# Editing a nanobody against a DUF503 protein

The target is a DUF503 domain-containing protein from Eubacteriales: MVVGILTLELLLAGAESLKDKRKVLKSLLERLKHRFNISVAEVGRQDNWKYSTVGISAVSGDMSYMQNILDSVVRFVENHNGVEVISVEKELL

The starting nanobody, numbered sequentially along its chain: QVQLVESGGGLVQPGRSLRLSCAASGYTLRISYRAWYRQAPGKQRELVASIRVLGRPDYADSVKGRFTISRDNGKNTVYLQMNSLKPEDTAVYYCNVPFTDYWGQGTQVTVSS

Backbone model:
Amino acid sequence: MVVGILTLELLLAGAESLKDKRKVLKSLLERLKHRFNISVAEVGRQDNWKYSTVGISAVSGDMSYMQNILDSVVRFVENHNGVEVISVEKELL
Amino acid sequence: QVQLVESGGGLVQPGRSLRLSCAASGYTLRISYRAWYRQAPGKQRELVASIRVLGRPDYADSVKGRFTISRDNGKNTVYLQMNSLKPEDTAVYYCNVPFTDYWGQGTQVTVSS
């Protein structure tokens, strides 16, 4: 059993308020849950209108498959309008 | 929490090459968006090259084809290979994590005959 964890630091480009950020973030998180079999939530910087820390977890029986899922998730987030990926931390348990 | 350490600057003749390095400390297994900026005396700081977390590069028009940005994720280090250097490339080069206040102290590059 492999547990994959991503911690993403994001900029909400173009957000001018906490309301703007939450709208963009809600869209991203809903699309992630729809596209991938993952758990996802904002885990930090909830009161910051420019930045967000997003946590993602997944489980698989195969290490190579896990690596592919996590990379695909990062790519999906990088291609989502209104966000920039500042950094990624990946952990495999 | 993050420190960026630049190295590899120096004085070189036109047409020669330098490789700049930007090592990040304080990140454990963290891959970050990284950019090189430069600032010549009397000029505004300008973006030179950037590299996204999955490795997509971007370049200023003035350096396309001459400069290459790359990453070694195992060392948490980003490189700028600068070929065919010109006098107008003379500047202090800064490493940065875009959209943050994380900046290196800068490394001087001087290209003169």

All structures and outcomes here come from computer prediction, not laboratory measurement.

## Around the target's I86 and E78

Q: What is the predicted binding consequence of Y33->A in the starting binder's CDR1?

A: Reduced binding. Y33 rests against target I86 and forms a backbone hydrogen bond with it. With alanine, the complex cannot be modelled reliably. Alanine keeps the backbone groups, so the missing ring is the likely cause.

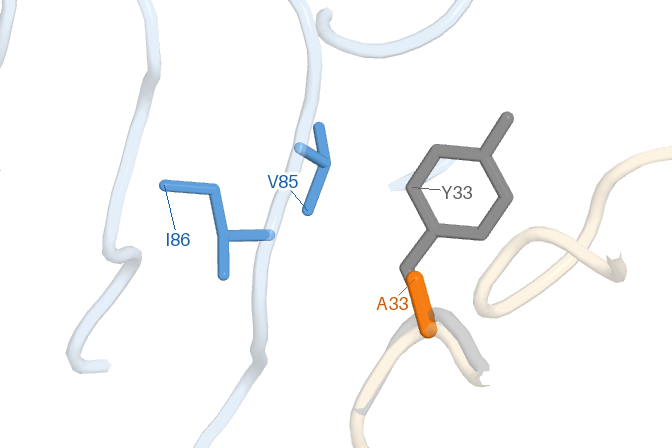
Y33->A beside target V85 and I86, with the old side chain gray, the new one orange and target residues blue. Here and below, any dashes link polar atoms that lie close in one sampled model; some don't hold up in repeat predictions, and the text doesn't count them.

Q: What happens to affinity when L54->D in CDR2 and T100->L in CDR3 are introduced?

A: Predicted affinity falls. L54 lies against V74, R75 and E78 on a target helix, while T100 only grazes target I86. The variant's placement is uncertain. Aspartate might be repelled by E78, but neither edit is tested alone.

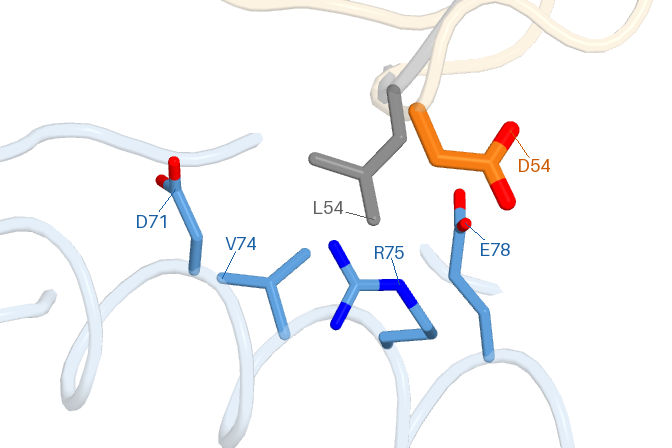
L54->D near target V74, R75 and E78.

Q: How would R52->G in CDR2 with P98->E in CDR3 change the interaction?

A: It is predicted to weaken it. Glycine cannot make R52's salt bridge to target E84, and glutamate adds charge where P98 brushes the target's hydrophobic I86. Either could explain why no dependable complex emerges.

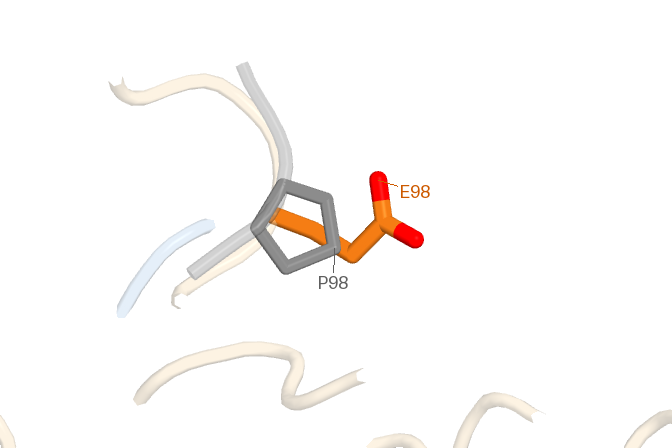
The binder's P98->E edit.

Q: Imagine the current lead, still the starting design, with P98->G and F99->Y. How would its affinity compare?

A: Lower, by prediction, with no clear binding position. F99 sits against target L11, E84 and I86, and its backbone hydrogen-bonds to target Y51. A hydroxyl may suit that largely hydrophobic patch poorly, or glycine may loosen CDR3.

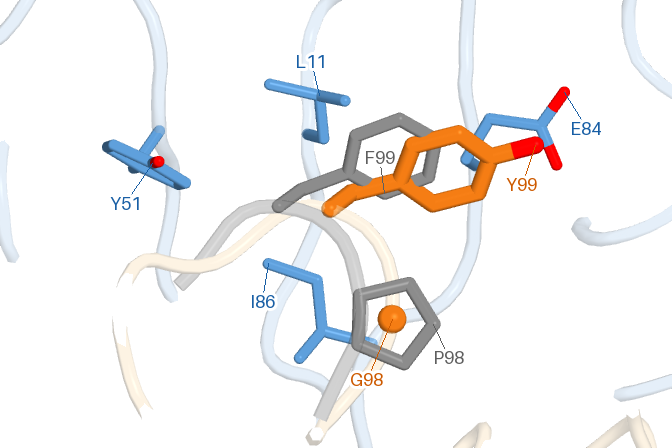
P98->G and F99->Y with target L11, Y51, E84 and I86.

Q: What is the binding consequence of R52->G with L54->F?

A: Computed binding is reduced, and the arrangement is unresolved. The salt bridge to target E84 is again impossible, and a bulky ring may crowd the helix where leucine fits. Their separate effects are unknown.

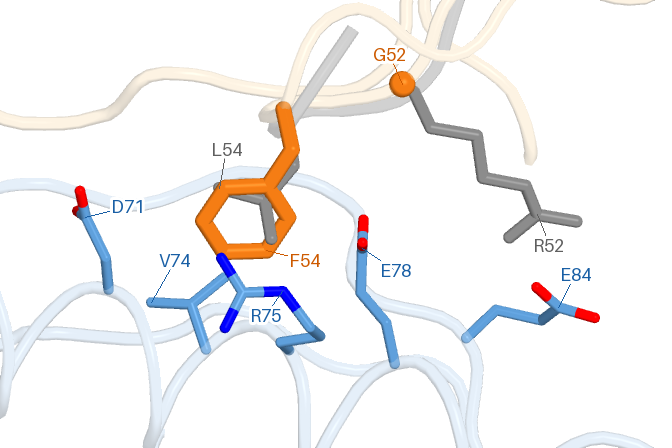
R52->G and L54->F near target V74, R75, E78 and E84.

Q: What happens to affinity when V97->Y is introduced into CDR3?

A: Predicted affinity falls. V97 has only slight contact with target I86, yet tyrosine leaves the model unsure where the binder sits. So small a contact explains little, though a large ring could disturb the loop's base.

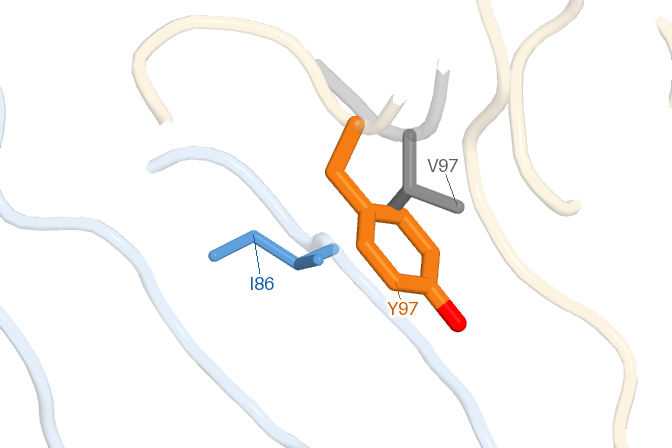
V97->Y near target I86.

## CDR2 and the target helix

Q: How would L54->T with P57->T change the interaction?

A: It is predicted to strengthen it greatly, and this design becomes the current lead. T54 keeps leucine's contacts with target V74, R75 and E78 and adds a hydrogen bond to E78. Binder R52 now also leans on E78, while binder R30 stops lying against target E89.

Threonine's methyl and hydroxyl plausibly suit this partly greasy, partly charged surface. Position 57 has no lasting target contact before or after, but replacing proline could reshape the loop, so the credit stays with the pair.

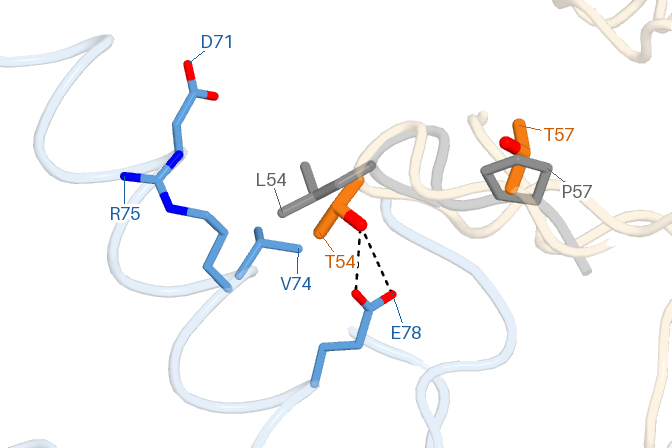
L54->T and P57->T with target V74, R75 and E78.

Q: Imagine the current lead with R52->K and T54->I. How would its affinity compare?

A: Lower in the model. K52 keeps the salt bridge to target E84 but loses contact with target E78. I54 still touches target R75 and E78, but loses V74 and the hydrogen bond. Preserving charge and branching is apparently not enough.

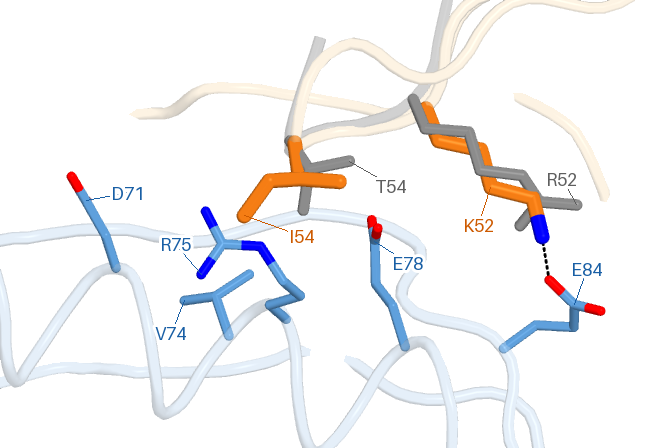
R52->K and T54->I with target V74, R75, E78 and E84.

## Along the target's V85 to E89 strand

Q: What is the binding consequence of L29->S in CDR1?

A: Enhanced predicted binding, making this the current lead. Leucine hardly reaches target E89, whereas serine sits against it and hydrogen-bonds to it. Binder R30 also settles back against E89. A small hydroxyl group seems a better partner for this carboxylate than a hydrocarbon.

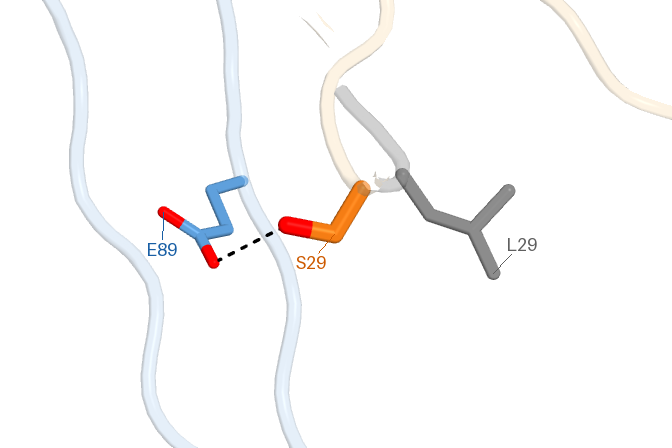
L29->S beside target E89.

Q: What happens to affinity when Y27->H in CDR1 and V53->I in CDR2 are introduced?

A: Computed affinity falls. H27 loses tyrosine's faint contact with target S87. V53 nestles against target V85, S87 and V88; isoleucine loses S87, though it gains a backbone hydrogen bond to target E78. Binder R30 also stops resting on target V88 and E89. The larger residue at 53 may shift the fit, but it is not tested alone.

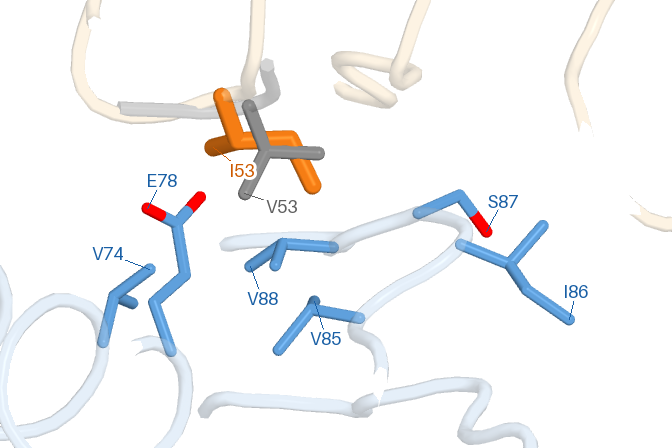
V53->I among target E78, V85, S87 and V88.

## Beside the target's E78 and N79

Q: How would T54->P change the interaction?

A: It is predicted to weaken it severely, leaving no trustworthy complex. Proline lacks the hydroxyl that T54 offers target E78, and its constrained backbone probably bends CDR2 out of its fit with the helix.

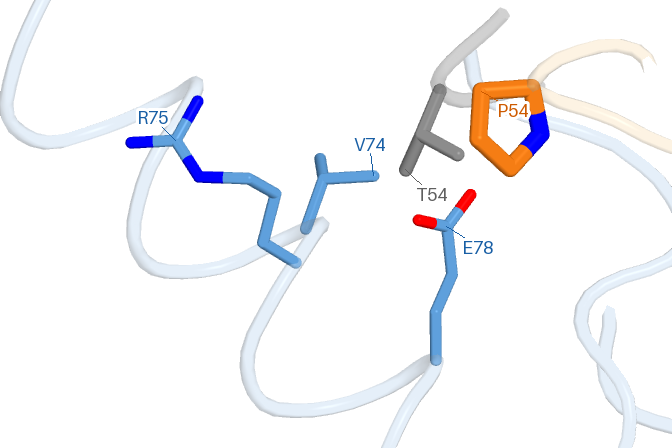
T54->P beside target V74, R75 and E78.

Q: Imagine the current lead with R56->L and V97->F. How would its affinity compare?

A: Much lower by prediction, with the binder's position in doubt. R56 only skims target E78 and N79, and V97 skims target I86, so the contacts do not explain the size of the drop. Losing a positive charge near E78 or crowding CDR3 could contribute.

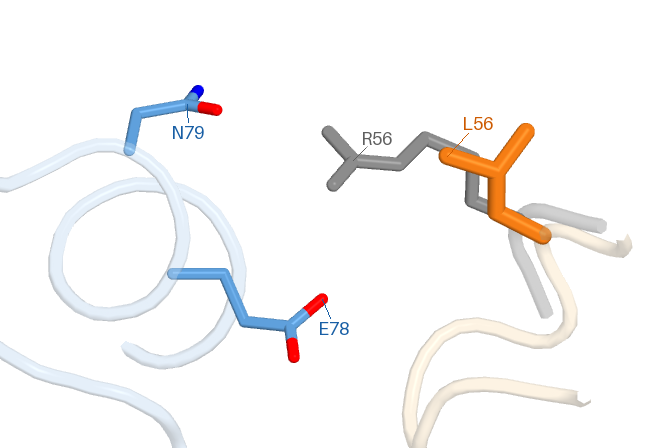
R56->L near target E78 and N79.

## CDR1 and CDR3 on the target's strands

Q: What is the binding consequence of R30->L with F99->K?

A: Greatly reduced predicted binding, with no settled arrangement. R30 forms salt bridges with target E9 and E89 and hydrogen bonds with target S87 and the T7 backbone, none of which leucine's side chain can make. Lysine puts a charge where F99 covers target L11 and I86. This pair cannot show which matters more.

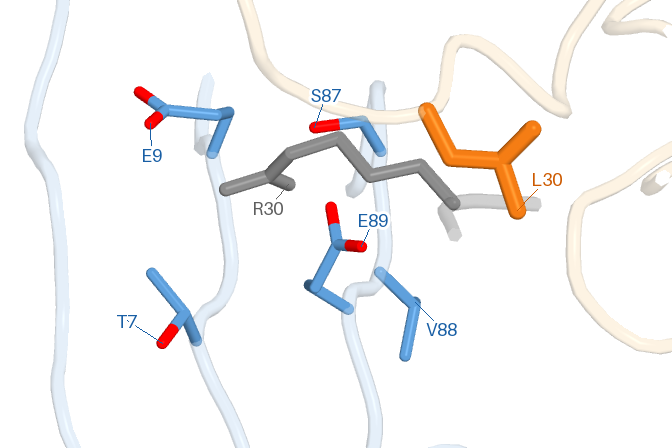
R30->L near target T7, E9, S87, V88 and E89.

Q: What happens to affinity when S29->T and R30->V are introduced?

A: Predicted affinity falls sharply. T29 keeps a hydroxyl but loses the hydrogen bond to target E89, merely brushing V88, E89 and K90. V30 retains only contact with E89, and binder T54 slips off target V74. Adjacent branched side chains may distort CDR1.

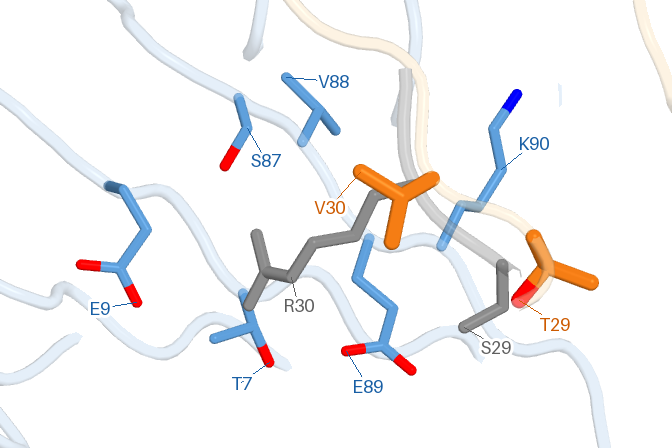
S29->T and R30->V with target E9, S87, V88, E89 and K90.

Q: How would S29->P with V97->F change the interaction?

A: It is expected to weaken it greatly. Neither new residue holds a target contact, so the bond from position 29 to target E89 disappears. Binder F99 loses its backbone bond to target Y51, although binder R56 gains a hydrogen bond to target N79. Both loops may be disturbed.

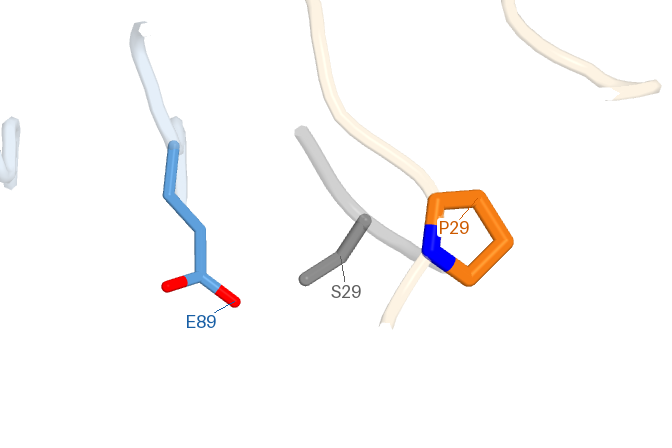
S29->P near target E89.

Q: Imagine a binder differing from the current lead only by R30->A. How would its affinity compare?

A: Predicted affinity is roughly unchanged, and the current lead stays. Alanine touches target E89 but gives up all of arginine's salt bridges and hydrogen bonds. These may barely repay the cost of shedding water and immobilising a long side chain. The earlier drops involving position 30 therefore probably reflect the accompanying edits or the particular replacements.

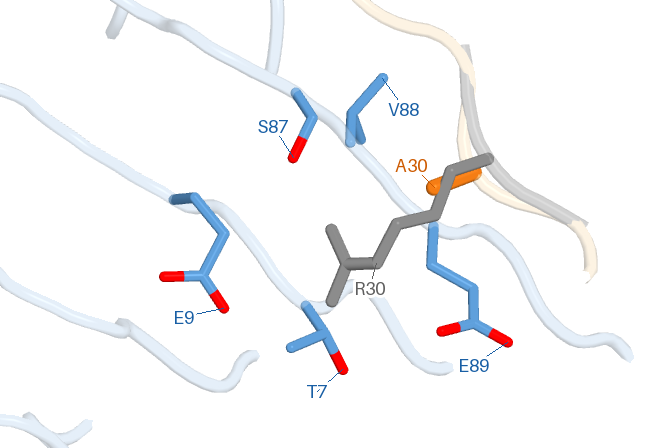
R30->A near target T7, E9, S87, V88 and E89.

Q: What is the binding consequence of P98->D?

A: Greatly reduced binding in the model. D98 presses closer to target I86 than proline does, and binder S32 gains contact with target S87. However, binder F99 loses its bond to target Y51, and binder R30 loses its contact with target V88 and salt bridge to E89. Proline probably holds CDR3 in shape, consistent with the designs carrying glutamate or glycine here.

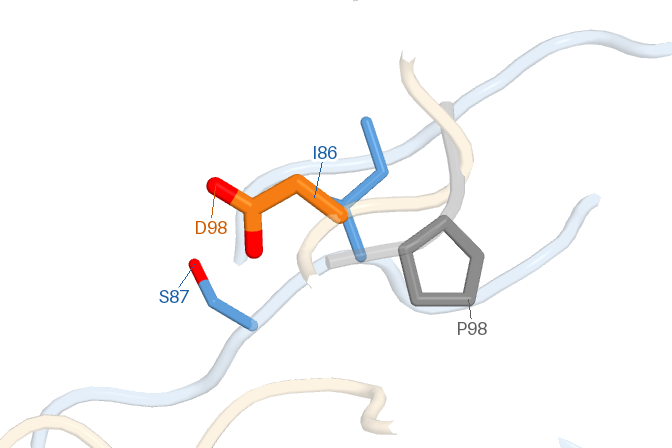
P98->D near target I86 and S87.

Q: What happens to affinity when S32->Y and Y33->W are introduced?

A: Predicted affinity rises, and this design becomes the current lead. Y32 lies against target S87, which serine hardly reaches. W33 keeps the backbone bond and contact with target I86 and extends to target E84, which binder F99 no longer touches. Broader rings likely cover the strand better, though neither edit is isolated.

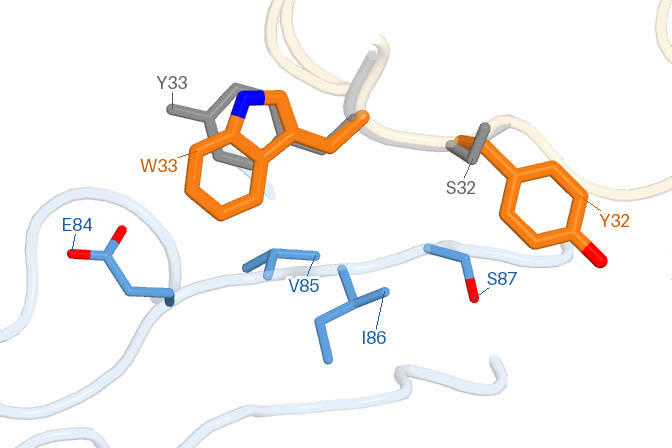
S32->Y and Y33->W along target E84, V85, I86 and S87.

Q: How would R30->H with V53->F change the interaction?

A: It is predicted to weaken it greatly, and no credible complex forms. Histidine is shorter than arginine and unlikely to bridge target E9 and E89, but alanine is tolerated there. That casts suspicion on phenylalanine crowding valine's place against target V85, S87 and V88, without proving it.

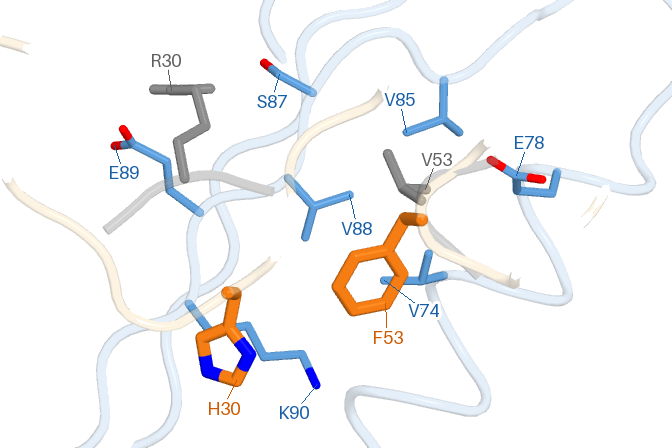
R30->H and V53->F with target V85, S87, V88 and E89.

## What the target wants

The best design carries L29->S, S32->Y, Y33->W, L54->T and P57->T. Its modelled interface is confident, and it is predicted to bind far better than the start.

Its sequence: QVQLVESGGGLVQPGRSLRLSCAASGYTSRIYWRAWYRQAPGKQRELVASIRVTGRTDYADSVKGRFTISRDNGKNTVYLQMNSLKPEDTAVYYCNVPFTDYWGQGTQVTVSS

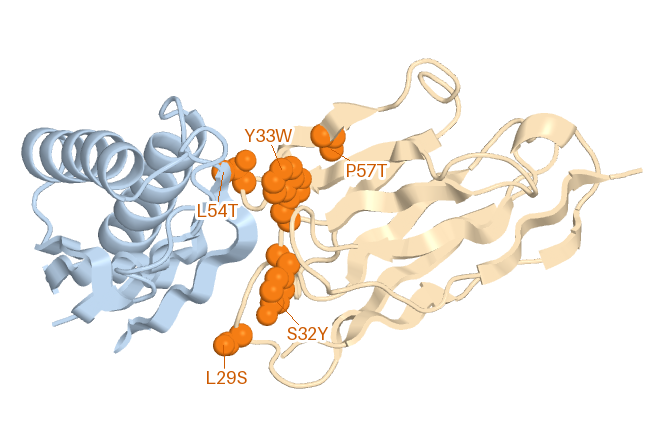
The final complex, with the target pale blue, the binder pale orange and side chains that differ from the start as orange spheres.

Along the target's strand, the predictions favor backbone pairing of binder I31 and W33 with target V88 and I86, aromatic rings at binder positions 32 and 33, and serine at 29 to hydrogen-bond with target E89. Binder R30 looks well connected, yet alanine serves about as well.

At the helix, they favor a compact, polar threonine at binder position 54, tested together with T57. Binder R52 forms a salt bridge with target E84, and in the best design binder R56 bonds to target E78 and N79. A small hydrophobic valine at binder position 53 fits against target V85 and V88. In CDR3, they favor keeping V97, P98 and F99, whose ring covers target L11.

The single edits argue against alanine at binder position 33, proline at 54, tyrosine at 97 and aspartate at 98. Paired edits suggest, less firmly, avoiding extra bulk at 53 and replacements for S29, R52 or F99.